# Designing a minibinder against an HTH deoR-type domain-containing protein from Acidobacteriota bacterium

Target sequence: MNSTEMMRREILRLAGATARSAFINVRRISAFYNVPEKTVRSELTKLADENRIRLAGWDGRQVRPLAEWRNREEFVENSPEGFPVRVELVE

Starting binder sequence: SVEEEIESILEQIVESDDPGENQELTDELQEIADEDPDMIKYIMKMSIRFFRKTDSDAAFDALNKFGAQEVLRQRQ

Predicted structure:
Amino acid sequence: MNSTEMMRREILRLAGATARSAFINVRRISAFYNVPEKTVRSELTKLADENRIRLAGWDGRQVRPLAEWRNREEFVENSPEGFPVRVELVE
Amino acid sequence: SVEEEIESILEQIVESDDPGENQELTDELQEIADEDPDMIKYIMKMSIRFFRKTDSDAAFDALNKFGAQEVLRQRQ
């Protein structure tokens, strides 16, 4: 199992342990798995595309669902550095 | 104002290295939330701002504690 799969499993575990929804410390995950924060956000969007999670991110003003962002690339590339992402498990 | 009280408590949380003090401060936030559940969302938003500004683990813990409460409130 590669480090990307380990990272995805840990994020899902964290959300599951917190009533199926948690803010994920993207900076800490990035540091632990030695990947850029945008890579962490990109992997989260893949989980959302697979309909395994719902995402919300901080746009500089408020936490907004991924569907309300202009596009996925804005969420991945333009989210403020260090901002946590809310991950909710899809039942 | 209640908002200013919340911000002052979170400022103390991010400045403190004492887990016992941080638990007491978090309990103060919970007392505010218990008295006025509409403030849970404000506590969550301010926890995000203080966490981003300071990278404090205690602010992040507050974010998750009150974020979980806000999610449950929204599902009612």

All structures and changes in binding described here are computed predictions, not measurements.

## The end of helix 3 and the following loop

Trial 1 changes R to S at position 52, in the binder's third helix, and the design is predicted to bind more tightly. The arginine packs against the target's F83. Serine keeps that contact and gains a backbone hydrogen bond to target R27, while binder I48 now reaches target P84. Removing a long, positive side chain may let this end of the helix settle closer to R27. This design becomes the running best.

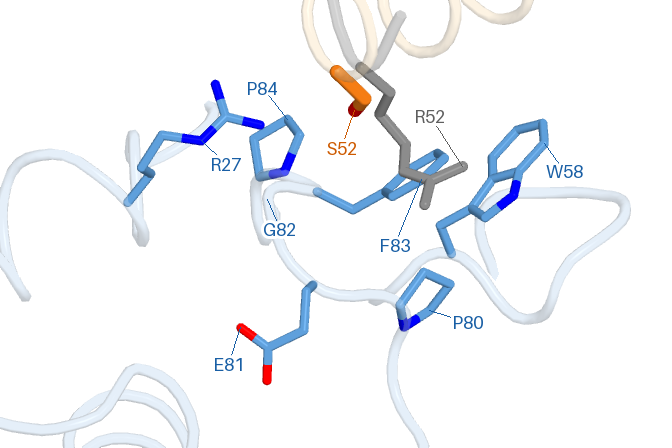
R to S at binder position 52 near target R27, W58 and F83, with the old side chain gray, the new one orange and target residues blue. Only one of the repeated predictions is pictured each time, with dashes for its possible hydrogen bonds; the text follows the consensus of the predictions, so the two can differ.

Trial 2 replaces D with E at position 55, in the loop after helix 3, and ranks worse than the running best. The aspartate forms salt bridges with target R27 and R28, plus a backbone hydrogen bond to R28. Glutamate merely rests against R27. The charge is unchanged, so the extra carbon probably carries the carboxylate out of position.

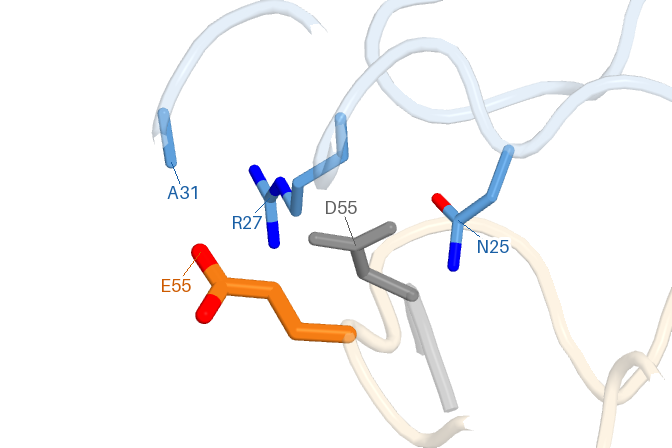
D to E at position 55 beside target N25 and R27, with the old binder laid onto the new pose.

In trial 3, F to R at position 51 brings a large predicted loss. In helix 3, the phenylalanine lies against target N25 and P84. With arginine, no reliable arrangement of the complex emerges. A flexible, charged chain is likely a poor substitute for a flat ring, especially near the target's own arginines.

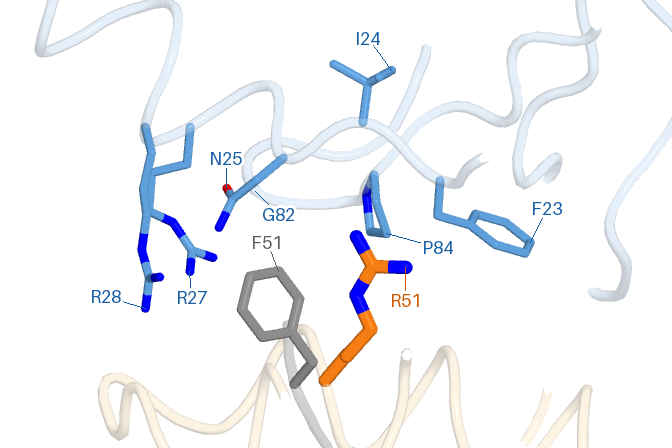
F to R at position 51, laid onto the earlier pose near target N25, R27 and P84.

Trial 4 tries D to L at position 55, which is predicted to be very damaging. The variant's placement on the target is uncertain, but leucine, though similar to aspartate in shape, cannot form salt bridges with R27 and R28. Taken with the glutamate result, this suggests that both charge and length matter, and D55 stays.

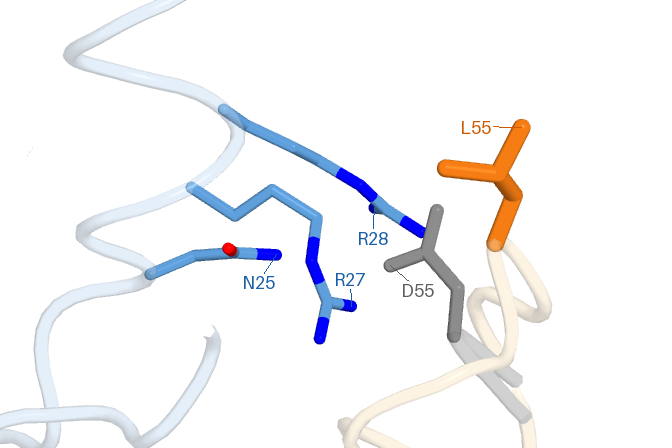
D to L at position 55, laid onto the earlier pose beside target R27 and R28.

Trial 5, F to M at position 51, is predicted to bind more weakly. Methionine still touches target N25 but loses P84. Aromatic rings stack well on proline, so hydrophobicity alone may not be enough here. F51 is retained.

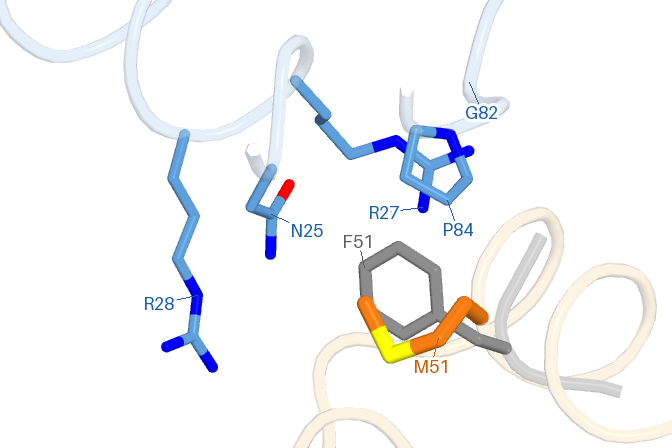
F to M at position 51, with target N25, G82 and P84.

## Helix 4 and positions away from the target

Trial 6 combines F to W at position 60 with Q to E at position 69, both in helix 4, and the pair ranks worse. Tryptophan keeps the phenylalanine's contacts with target F23, I24 and N25 and adds P84, while neither residue at 69 touches the target consistently. Binder T54 and D55 gain hydrogen bonds to target R27 and N25, and binder N64 meets target T18. However, binder F51 loses N25 and P84, and D55 loses its salt bridge to R28. The larger ring may crowd out F51, although the two replacements cannot be judged separately. Neither is kept.

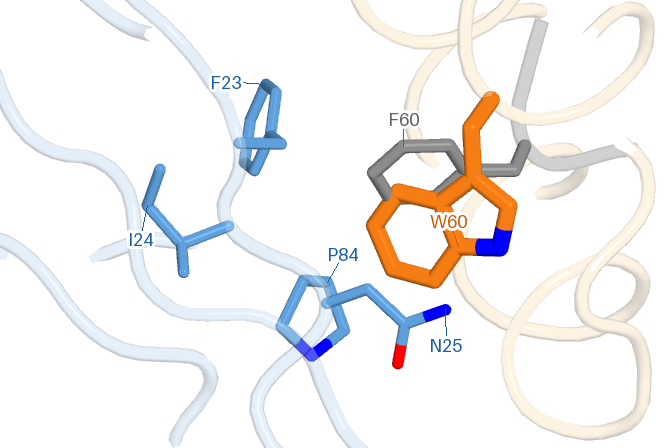
F to W at position 60, with target F23, I24, N25 and P84.

Trial 7 changes R to Y at position 75, near the end of helix 4, and is predicted to bind much more weakly. The arginine forms a salt bridge with target E88, which neutral tyrosine cannot do. Losing it may contribute, but the modelled complex is too uncertain to establish a cause.

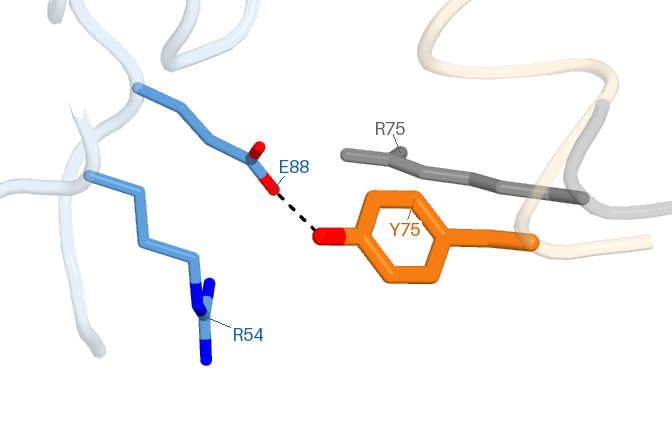
R to Y at position 75, near target R54 and E88.

Trial 8 pairs E to R at position 28, in helix 2, with A to V at position 62, in helix 4. The result is a predicted loss. Neither original residue has a lasting contact with the target, and the variant has no dependable docked structure, so contacts do not explain the result. Both replacements are dropped.

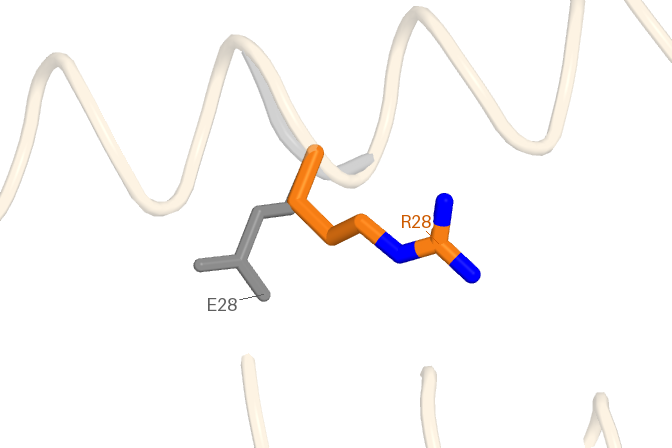
E to R at position 28, laid onto the earlier pose, with no target residue close enough to be drawn.

## The middle of the interface

In trial 9, F to K at position 51 ranks worse. Lysine touches target P84 but not N25, and the backbone hydrogen bond between binder S52 and target R27 disappears. Like methionine, it seems able to cover only part of the surface that the ring spans.

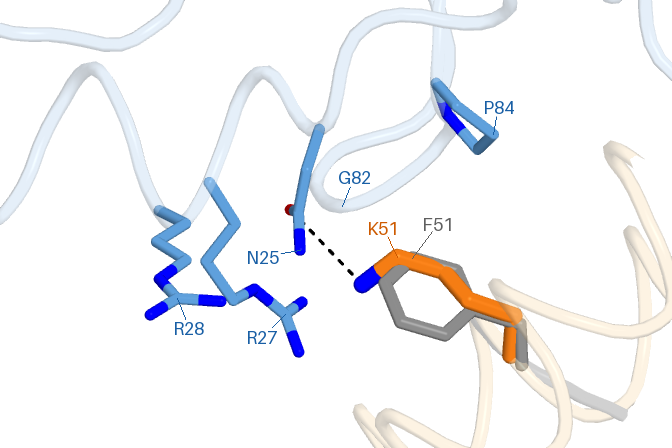
F to K at position 51, with target N25, R27 and P84.

Trial 10 replaces R with L at position 49, in helix 3, and is predicted to be advantageous. Arginine packs against target W58, whereas leucine contacts both W58 and F83. A compact, nonpolar side chain plausibly suits these aromatic rings better, even though binder I48 loses touch with target P84. The running best now carries L49 and S52.

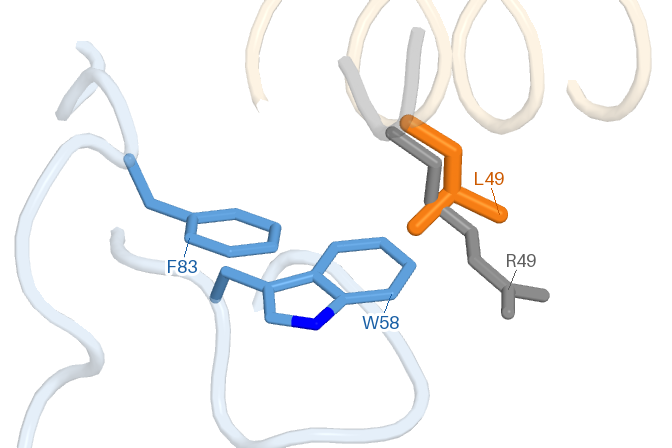
R to L at position 49, with target W58 and F83.

Trial 11 makes the replacement I to R at position 48, also in helix 3, and ranks far worse. Isoleucine nestles among target F23, W58 and F83. No convincing complex is predicted with arginine, probably because this hydrophobic patch offers little to compensate for burying a charge.

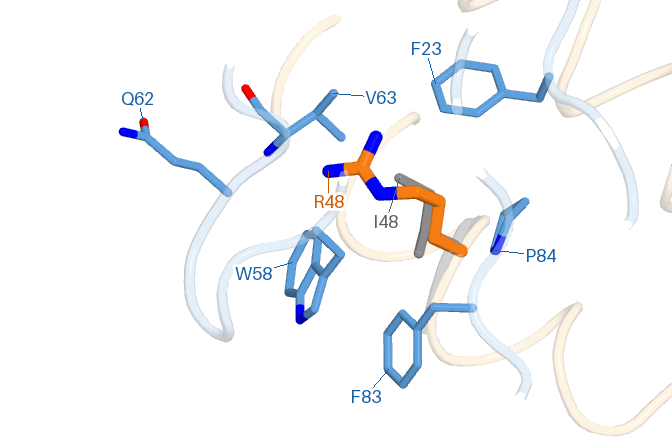
I to R at position 48, laid onto the earlier pose among target F23, W58 and F83.

With L to R at position 63, in helix 4, trial 12 is predicted to bind far more weakly. Leucine sits against target F23 and P84, while the arginine variant cannot be placed with confidence. Here too, the likely problem is a long, charged side chain on a nonpolar surface.

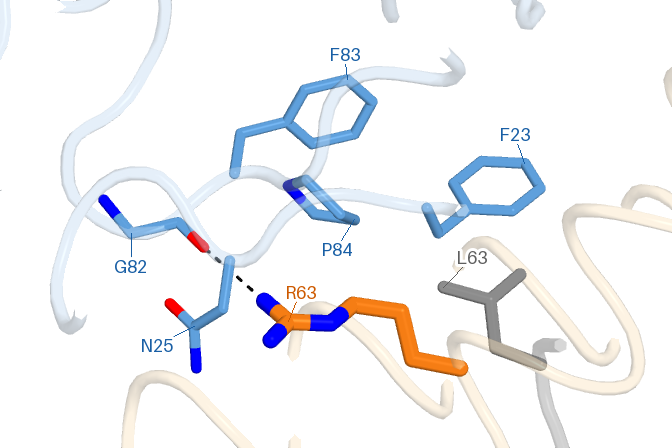
L to R at position 63, near target F23 and P84.

## The end of helix 4 and the aromatic patch

Trial 13 tests R to Y at position 75 on the current running best, and the replacement is predicted to be tolerated, with about the same ranking. In this background, arginine has no stable target contact, while tyrosine hydrogen-bonds to target E88. Binder I48 and F60 gain contact with target P84, and I48 loses F23. The contrast with trial 7 suggests that the cost depends on whether R75 has a salt bridge to lose. The running best keeps R75.

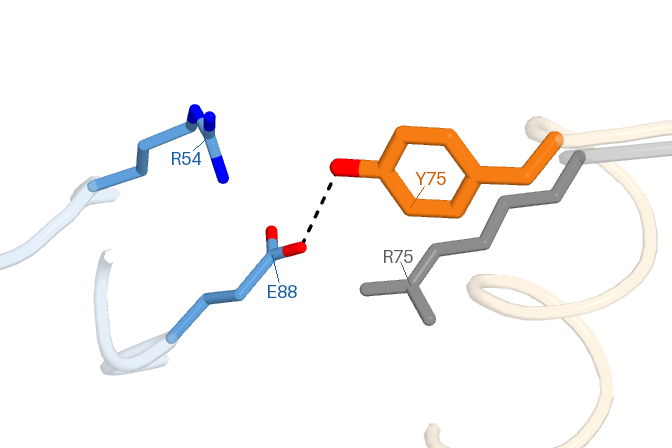
R to Y at position 75, shown with target R54 and E88.

Trial 14, I to S at position 48, gives a large predicted loss. The variant has no trustworthy binding arrangement, and serine is presumably too small and polar to fill the space among target F23, W58 and F83. Together with the arginine result, this points to a need for hydrophobic bulk, and I48 stays.

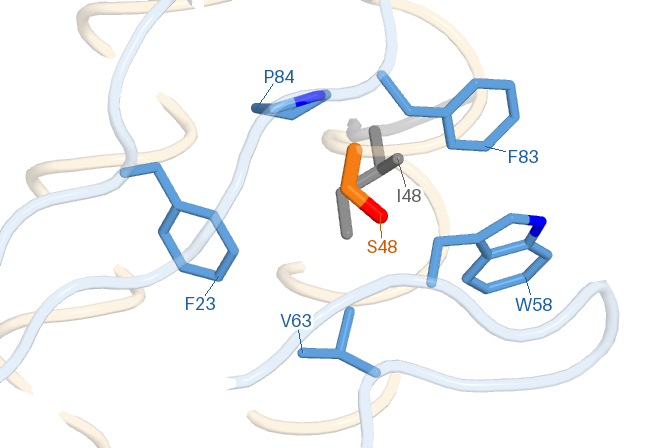
I to S at position 48, among target F23, W58 and F83.

## The helix faces along the target's strands and loops

Trial 15 changes S to E at position 52 and G to E at position 67, and the design is predicted to bind much more tightly. Like serine, E52 packs against target F83 and has the backbone hydrogen bond to R27. In helix 4, G67 only grazes target F23, whereas E67 hydrogen-bonds to target S21 and packs against S21, F23 and R86. Binder I48 regains target P84, while binder L63 loses P84 and binder V71 loses R86.

Both glutamates put negative charge near target arginines, and replacing glycine may also steady the helix. The new contacts at 67 are suggestive, but neither replacement is tested alone, so the credit belongs to the pair. Both join L49 in the running best.

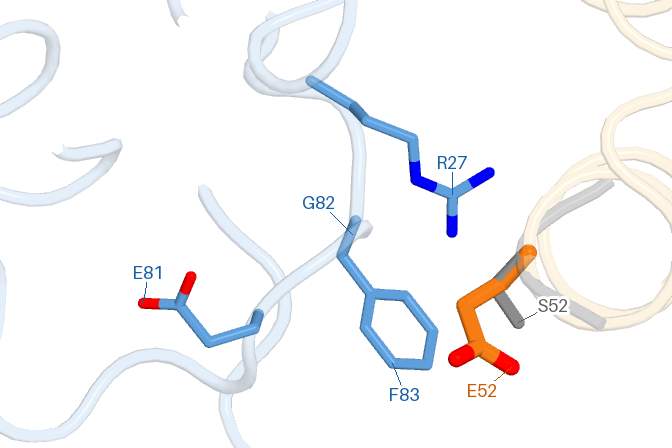
S to E at position 52, with target R27, G82 and F83.

Trial 16 replaces E with Y at position 52 and ranks worse. Tyrosine lies against target G82 and F83, but the backbone hydrogen bond to R27 is gone. That bond is present with serine and glutamate and absent with arginine and tyrosine, suggesting that large side chains here hinder the approach to R27.

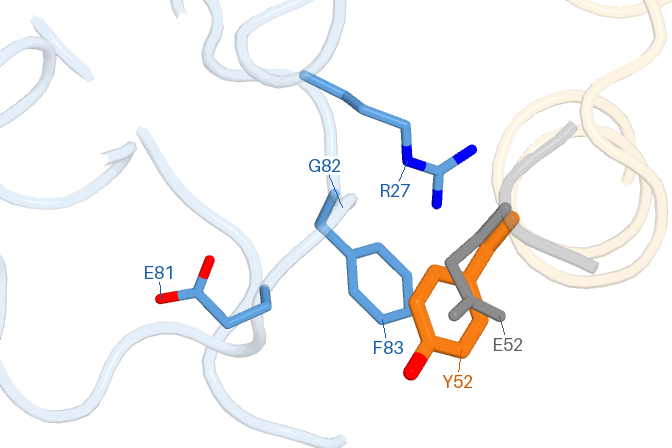
E to Y at position 52, with target R27, G82 and F83.

In trial 17, F to I at position 51 is predicted to weaken binding. Isoleucine loses target N25 and only brushes R27, G82 and P84. Binder D55 gains a salt bridge and a backbone hydrogen bond to target R28, and binder F60 reaches P84, but these apparently do not make up for the missing ring. F51 remains.

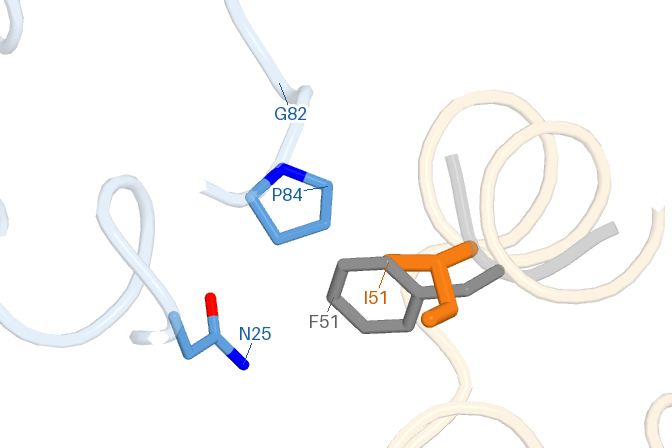
F to I at position 51, with target N25, G82 and P84.

## What the target wants from a binder

The best design overall comes from trial 15. It differs from the start by R to L at position 49, R to E at position 52 and G to E at position 67. It is predicted to bind much more tightly than the starting binder, and its interface is modelled with confidence.

Final binder sequence: SVEEEIESILEQIVESDDPGENQELTDELQEIADEDPDMIKYIMKMSILFFEKTDSDAAFDALNKFEAQEVLRQRQ

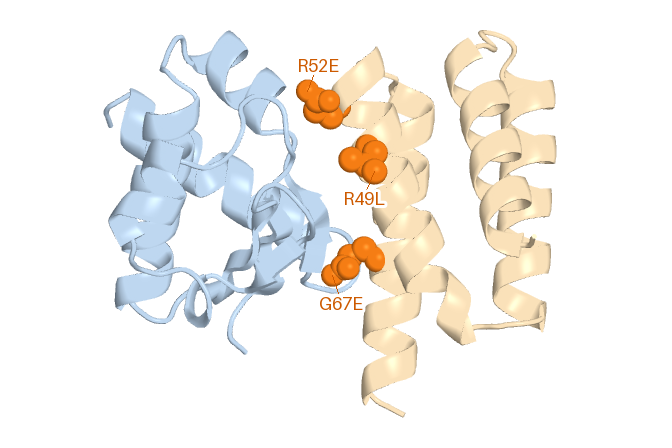
The whole final complex, with the target pale blue, the binder pale orange and the side chains that differ from the start as orange spheres.

The predictions favor nonpolar side chains from binder helices 3 and 4 over the target's F23, W58, F83 and P84. These include I48, L49 and L63, supported by M44 and F60. At position 51, phenylalanine spans target N25 and P84 and ranks above every alternative tried.

Around this patch, the predictions favor well-placed acidic residues. Binder D55 and D57 pair with target R27 and R28, with the short aspartate preferred at 55. Serine or glutamate at 52 allows the backbone hydrogen bond to R27, and glutamate at 67, favored together with E52, reaches target S21 and R86. Binder N64, never varied, hydrogen-bonds to the backbone of target F23.

The predictions argue against arginine at 48, 49, 51, 52 or 63, a small polar residue at 48, tyrosine at 52, and a longer or nonpolar side chain at 55.